Interviewer: The target is a DUF86 domain-containing protein from Pseudomonadota: MKSKNNAVDKLERVMFLQRVVDREIHHLNYSASKIFHQPFTLELAEQLNSNEELAEQLEAFISRFCRLQDTLGDKFLPAWLDILEEKTNVAIDNLDKAEKIGVLPSVELWLELRQLRNQMIHEYIEDLNLLVDALQTAHGNLGFLMGVADAINTDLSSRGIGR

The starting minibinder is: MESREEYIERLKPRAARSFPKFLEKRFKRRANNSGTPFTEEDYVKMEESFARFLKFLDEFFEQ

Co-folded model of the target and the binder:
Amino acid sequence: MKSKNNAVDKLERVMFLQRVVDREIHHLNYSASKIFHQPFTLELAEQLNSNEELAEQLEAFISRFCRLQDTLGDKFLPAWLDILEEKTNVAIDNLDKAEKIGVLPSVELWLELRQLRNQMIHEYIEDLNLLVDALQTAHGNLGFLMGVADAINTDLSSRGIGR
Amino acid sequence: MESREEYIERLKPRAARSFPKFLEKRFKRRANNSGTPFTEEDYVKMEESFARFLKFLDEFFEQ
Repeated sequence: MKSKNNAVDKLERVMFLQRVVDREIHHLNYSASKIFHQPFTLELAEQLNSNEELAEQLEAFISRFCRLQDTLGDKFLPAWLDILEEKTNVAIDNLDKAEKIGVLPSVELWLELRQLRNQMIHEYIEDLNLLVDALQTAHGNLGFLMGVADAINTDLSSRGIGR
Repeated sequence: MESREEYIERLKPRAARSFPKFLEKRFKRRANNSGTPFTEEDYVKMEESFARFLKFLDEFFEQ
């Protein structure tokens, strides 16, 4: 009873998180398409004070980028490791295990992107050139972030666990 | 099996060595896009960004 319910609970949790991650990826891709359908230049960034629609699109992109990374790191990755019977621990242990297994290509790039989030929020006010660079860097690394989700989903599928 | 201290000793220096390269790529892209050479102010901002990253690493590895 308890061990069967525990195994069912783990499966239900990871499958729920698969749906959450899929939805978050969809929303992030939508926001990215709105912001990056043309080059995001300094000239465009200078319009943020007067273009309310652009400012809202930017804030949505930043929020959705941060949300996906948080969901992956704090929820999906640990739930996946729990399915693998790996001891989940502090965040760095989970990232290291994911790198050793092969679903996370680089712990250091993950950490660099985690810190990049602060620059996207802080530099919005302080330095538009750095804001533009941070946004372009985040856009160029969406594939890295979404690739972690894809690798975990591929592993779950190979174990007969689907969405 | 690695202890927590062994993970930190391995991974924290990797991230610290990686960040200057990550930051350099970003500043080179900015310079290429704007056509503007690096200024003294830009180097100050790079140093500040690196210091903030090192502080972030310390906090992150203390979790």

Designer: All structures and effects here are computed, with each outcome resting on how a predicted interface scores rather than on measurement.

Interviewer: In the binder's first helix, Leu11 rests against target Ile92 and Asp96. In its second, Arg52 grazes target Gln115 and Glu123. What do Leu11→Met and Arg52→Asp do?

Designer: The pair is expected to reduce affinity. No reliable binding arrangement emerges, so the contacts can't say which swap is responsible.

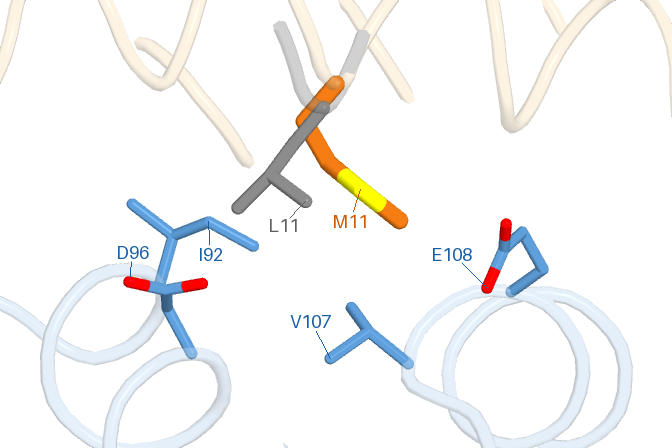
Leu11→Met near target Ile92 and Asp96, with the old side chain gray, the new one orange and target residues blue. Throughout, dashed lines are the polar contacts of just the one model drawn; the discussion ignores those that don't recur across predictions.

Interviewer: Binder Phe19 lies against target Glu112, with a backbone hydrogen bond, and Ser49 hydrogen-bonds to target Gln119. How about Phe19→Tyr with Ser49→His?

Designer: Together they are predicted to boost binding greatly, making this the best design so far. Tyr19 stays against Glu112, though without the backbone bond, and both new residues hydrogen-bond to Gln119. Binder Arg26 also gains contacts with target Leu116, Glu123 and Leu130. That wider network may explain the gain, but neither swap can be credited alone.

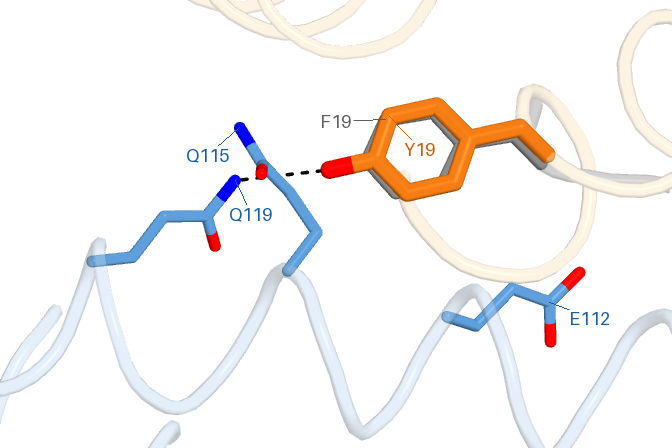
Phe19→Tyr with target Glu112, Gln115 and Gln119.

Interviewer: Binder Arg14 forms salt bridges with target Glu99 and Glu108, while Phe22 sits against target Glu112 and Thr137. What if that design takes Arg14→Trp and Phe22→Lys?

Designer: It scores far below the best design so far, and its placement on the target is uncertain. Losing either the charge pairs or the aromatic ring could be the cause.

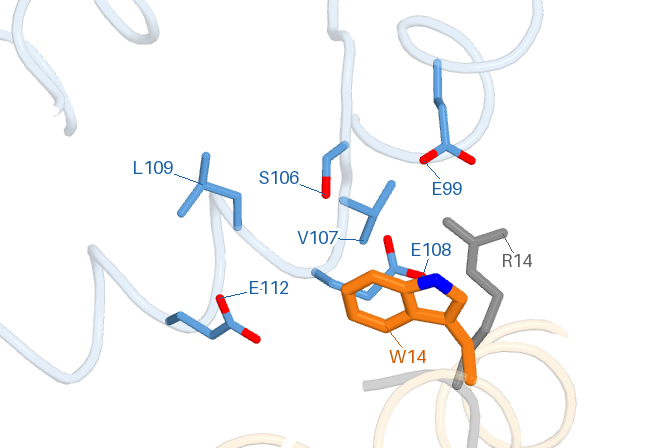
Arg14→Trp, laid onto the earlier design's pose, near target Glu99, Glu108 and Glu112.

Interviewer: Binder Arg10 pairs with target Asp96 but is also near the like-charged target Lys100. What about Arg10→Gln?

Designer: That is predicted to be harmful. Gln10 finds no lasting contact, so the salt bridge probably outweighs any repulsion from Lys100.

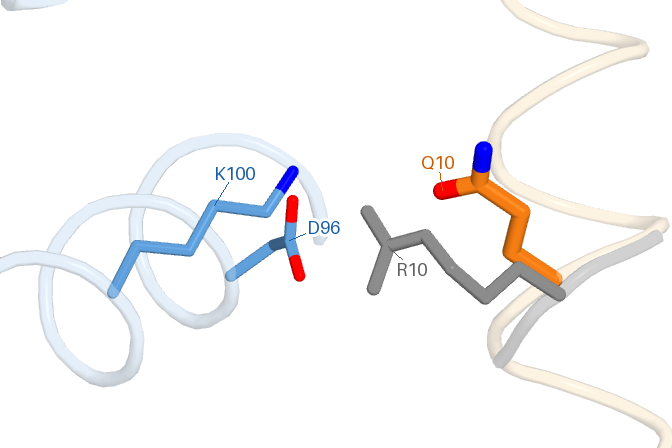
Arg10→Gln beside target Asp96 and Lys100.

Interviewer: On the binder's second helix, Phe56 nestles against target Leu111, Arg114 and Gln115. How does Phe56→Tyr fare?

Designer: It is predicted to diminish binding. Of those three partners, Tyr56 keeps only Arg114. The added hydroxyl may fit poorly in this partly nonpolar spot.

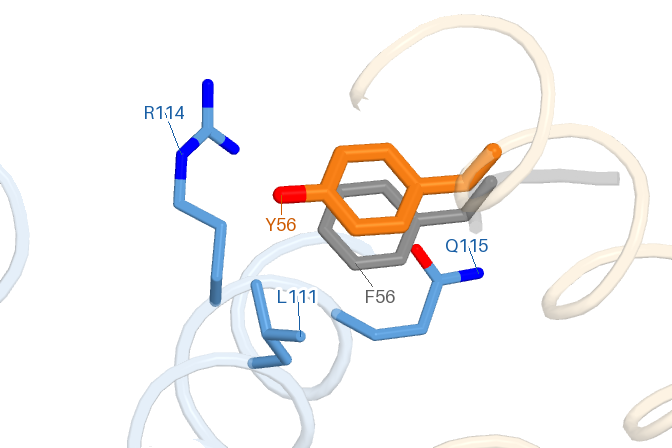
Phe56→Tyr with target Leu111, Arg114 and Gln115.

Interviewer: Binder Phe27 touches target Leu130, and Lys28 has no consistent partner. What comes of Phe27→Trp and Lys28→Asp?

Designer: The design scores below the best so far. Trp27 still meets Leu130 and Asp28 stays unengaged, but binder Arg26 loses target Leu116, Glu123 and Leu130. Either the larger ring or the reversed charge might unsettle that neighbor.

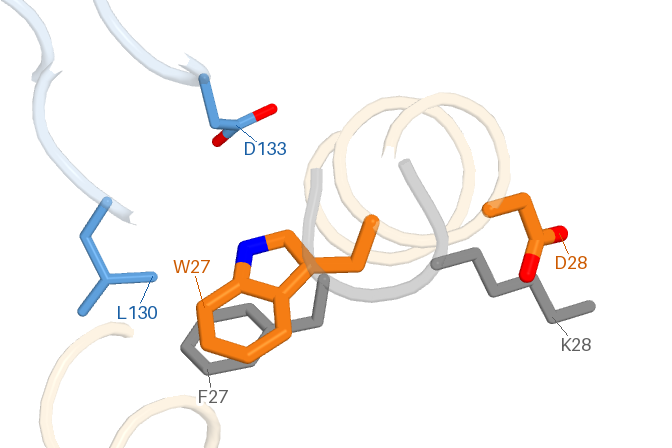
Phe27→Trp and Lys28→Asp, with target Leu130 and Asp133.

Interviewer: Back at binder Phe22, against target Glu112 and Thr137, what does Phe22→Met do alone?

Designer: It is expected to reduce affinity sharply, and no dependable complex is predicted. Methionine is hydrophobic too, so the ring's flat, rigid shape may be what matters.

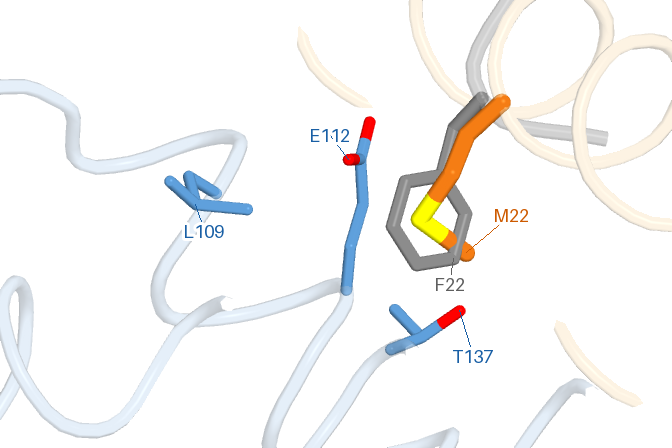
Phe22→Met near target Leu109, Glu112 and Thr137.

Interviewer: And Phe22→Arg, replacing the same ring beside target Glu112?

Designer: That is predicted to be very harmful. Arg22 forms a salt bridge with Glu112 and touches target Leu109, but lacks the Thr137 contact, and binder Ser18 loses its hydrogen bond to Glu112. A charge pair apparently can't replace the ring's packing.

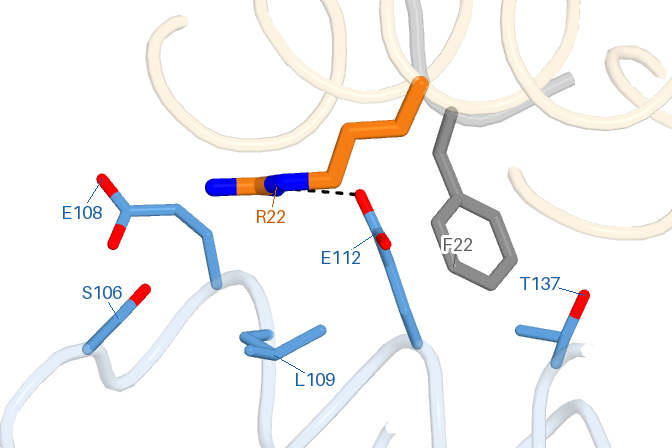
Phe22→Arg with target Leu109, Glu112 and Thr137.

Interviewer: What happens with Leu11→Phe, where the binder's leucine meets target Ile92 and Asp96?

Designer: Binding is predicted to diminish. Phe11 leaves both for target Val107, Glu108 and Leu111, perhaps because the ring doesn't fit the leucine's space.

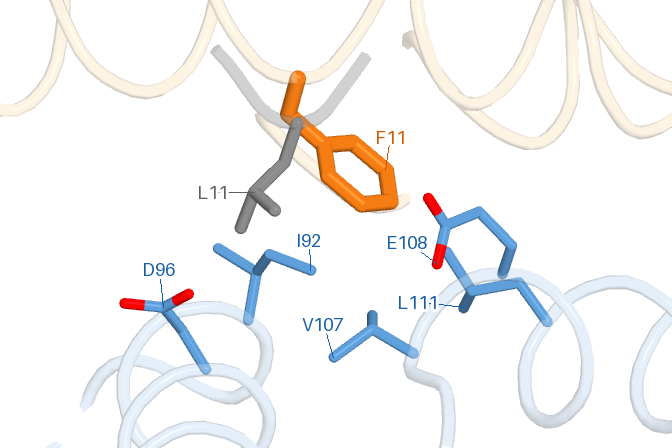
Leu11→Phe among target Ile92, Asp96, Val107, Glu108 and Leu111.

Interviewer: Binder His49 hydrogen-bonds to target Gln119. What about His49→Met?

Designer: It is predicted to be harmless but no help, so His49 stays. Met49 only brushes target Gln119 and Glu123, which suggests the hydrogen bond is dispensable.

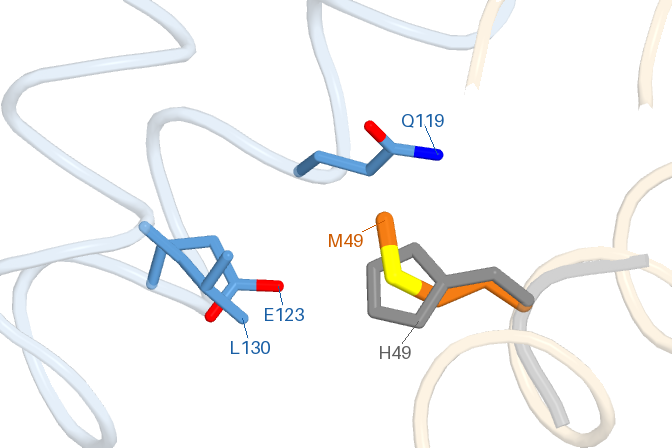
His49→Met near target Gln119, Glu123 and Leu130.

Interviewer: Binder Arg29 makes a salt bridge with target Asp133 and a hydrogen bond to target Thr137. How does Arg29→Thr compare?

Designer: It scores below the best design so far. Thr29 just skims target Gln136, and binder Arg26 loses several contacts. Threonine probably lacks the reach and charge needed here.

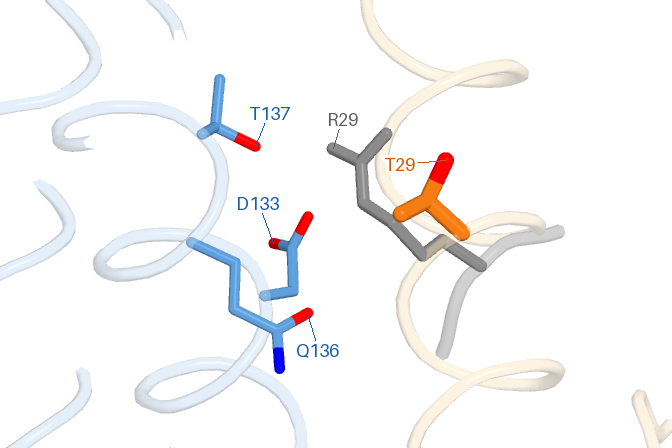
Arg29→Thr with target Asp133, Gln136 and Thr137.

Interviewer: Early in the first helix, binder Arg4 leans on Val90 in a target loop. What does Arg4→Ile do?

Designer: It is expected to reduce affinity. Ile4 still touches Val90, but binder Glu2 loses its salt bridge to target Lys100. Arginine's positive charge may matter beside this acidic part of the target.

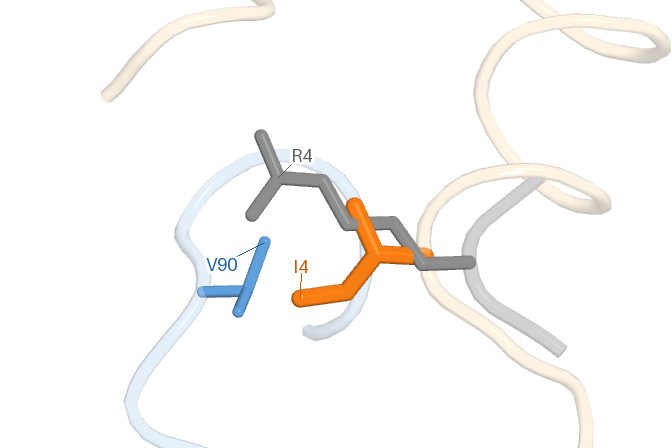
Arg4→Ile beside target Val90.

Interviewer: Binder Ser34 makes only glancing contact with target Asn129. And Ser34→Asn?

Designer: The swap is predicted to be harmful. Asn34 is just as peripheral, so its own contacts don't explain this, though binder Arg26 loses its bonds to target Glu123 and Leu130.

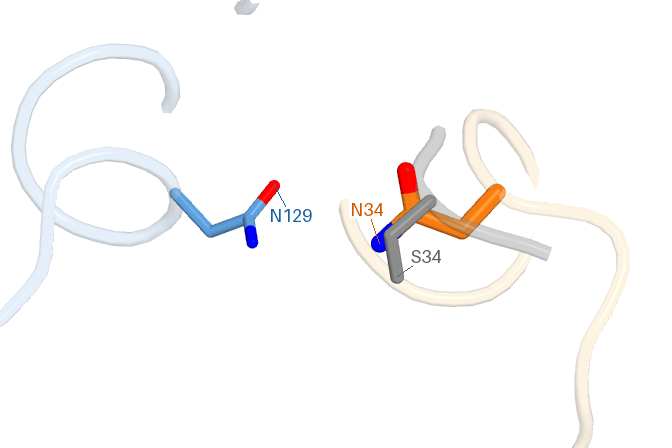
Ser34→Asn beside target Asn129.

Interviewer: With binder Arg4 on target Val90 and Leu57 hardly reaching target Leu111, what follows from Arg4→Glu and Leu57→Ile?

Designer: They are predicted to diminish binding greatly. Glu4 keeps Val90 and Ile57 settles against Leu111, but binder Tyr7 and Leu11 lose target Asp93 and Asp96, respectively. Repulsion between Glu4 and those aspartates is plausible, though the swaps can't be separated.

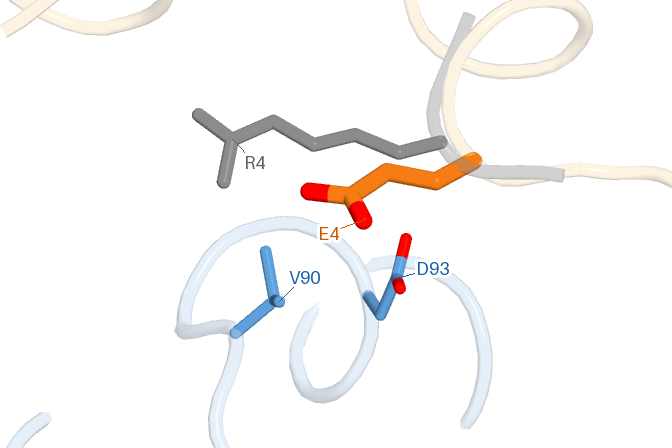
Arg4→Glu near target Val90 and Asp93.

Interviewer: Binder Tyr7 lies across target Asp93 and Asp96. What about Tyr7→Arg?

Designer: It is expected to enhance affinity, and this becomes the best design so far. Arg7 preserves both contacts and adds a salt bridge to each aspartate. Its long side chain likely stands in for the ring while supplying a complementary charge.

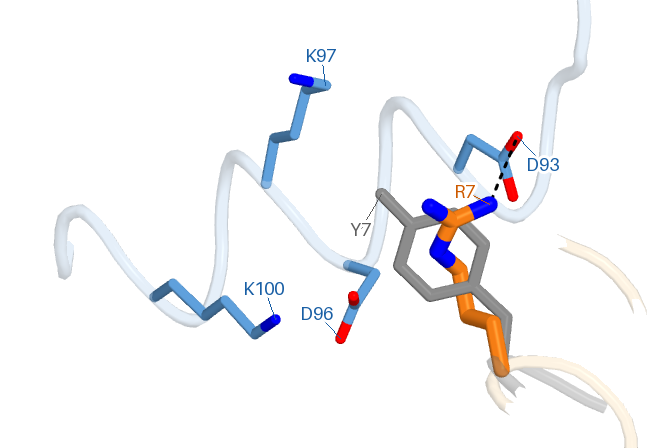
Tyr7→Arg with target Asp93, Asp96, Lys97 and Lys100.

Interviewer: Binder Arg26 pairs with target Glu123 and Asp133, bonds to Leu130's backbone and touches Leu116 and Ala134. Binder Phe60 covers target Ile92, Leu95 and Leu111. What do Arg26→Phe and Phe60→Met do?

Designer: This scores far below the Arg7 design. Phe26 keeps the packing but none of the polar bonds, and Met60 retains only Leu111. Either loss, or both, could account for it.

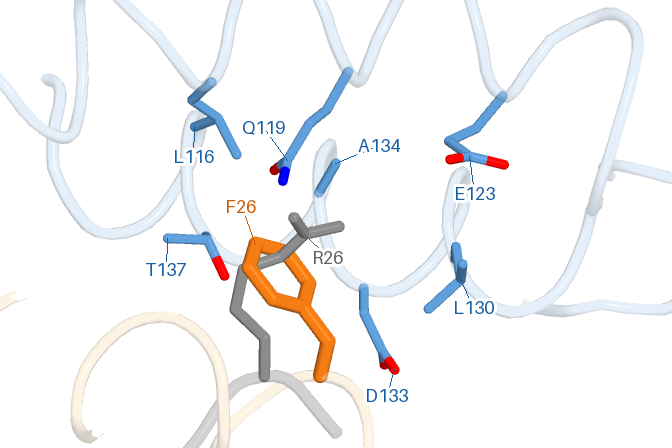
Arg26→Phe among target Leu116, Glu123, Leu130, Asp133 and Ala134.

Interviewer: Binder Asn33 hydrogen-bonds to target Gln136, and Ser34 grazes target Asn129. How about Asn33→Ile with Ser34→Lys?

Designer: Predicted binding is essentially unchanged, so neither is kept. Ile33 gives up the hydrogen bond to lie against target Asn129, Val132 and Asp133, while Lys34 meets Asn129. Gains and losses may cancel.

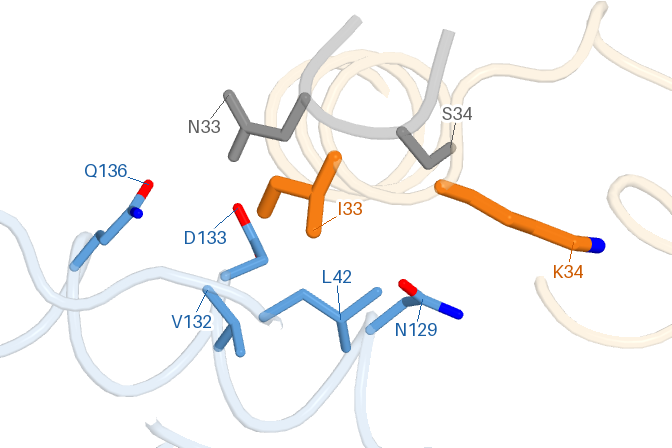
Asn33→Ile and Ser34→Lys near target Asn129, Val132, Asp133 and Gln136.

Interviewer: Which design is best overall?

Designer: The one carrying Tyr7→Arg, Phe19→Tyr and Ser49→His. It scores far above the start and has a confidently predicted interface, although the bonds from Tyr19 and His49 to target Gln119 no longer appear. Its sequence is: MESREERIERLKPRAARSYPKFLEKRFKRRANNSGTPFTEEDYVKMEEHFARFLKFLDEFFEQ

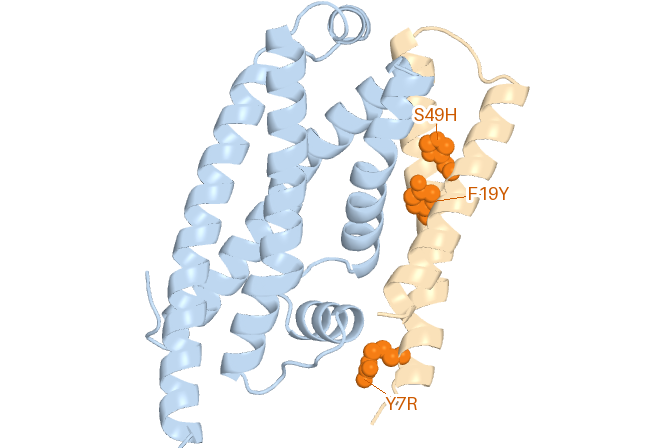
The final complex, with the target pale blue, the binder pale orange and the side chains that differ from the start as orange spheres.

Interviewer: What does this target want from a binder?

Designer: The predictions favor long, positive side chains along the first helix, facing the target's acids. Binder Arg4, Arg7 and Arg10 serve target Asp93 and Asp96, and binder Arg29 serves target Asp133. Binder Arg14 pairs with target Glu99 and Glu108, and binder Arg26 with target Glu123 and Asp133, though those two change only alongside other swaps.

They also favor closely fitting hydrophobic residues: binder Phe22 above all, against target Glu112 and Thr137, then Leu11 against target Ile92 and Phe56 against target Leu111. Binder Phe53 and Phe60 share that Leu111 patch, and Tyr19 adds a ring over Glu112, but their individual worth is untested.

Position 49 appears more forgiving. The predictions argue against stripping the arginines' charge, replacing Phe22 with a flexible chain, enlarging Leu11 or adding a hydroxyl to Phe56.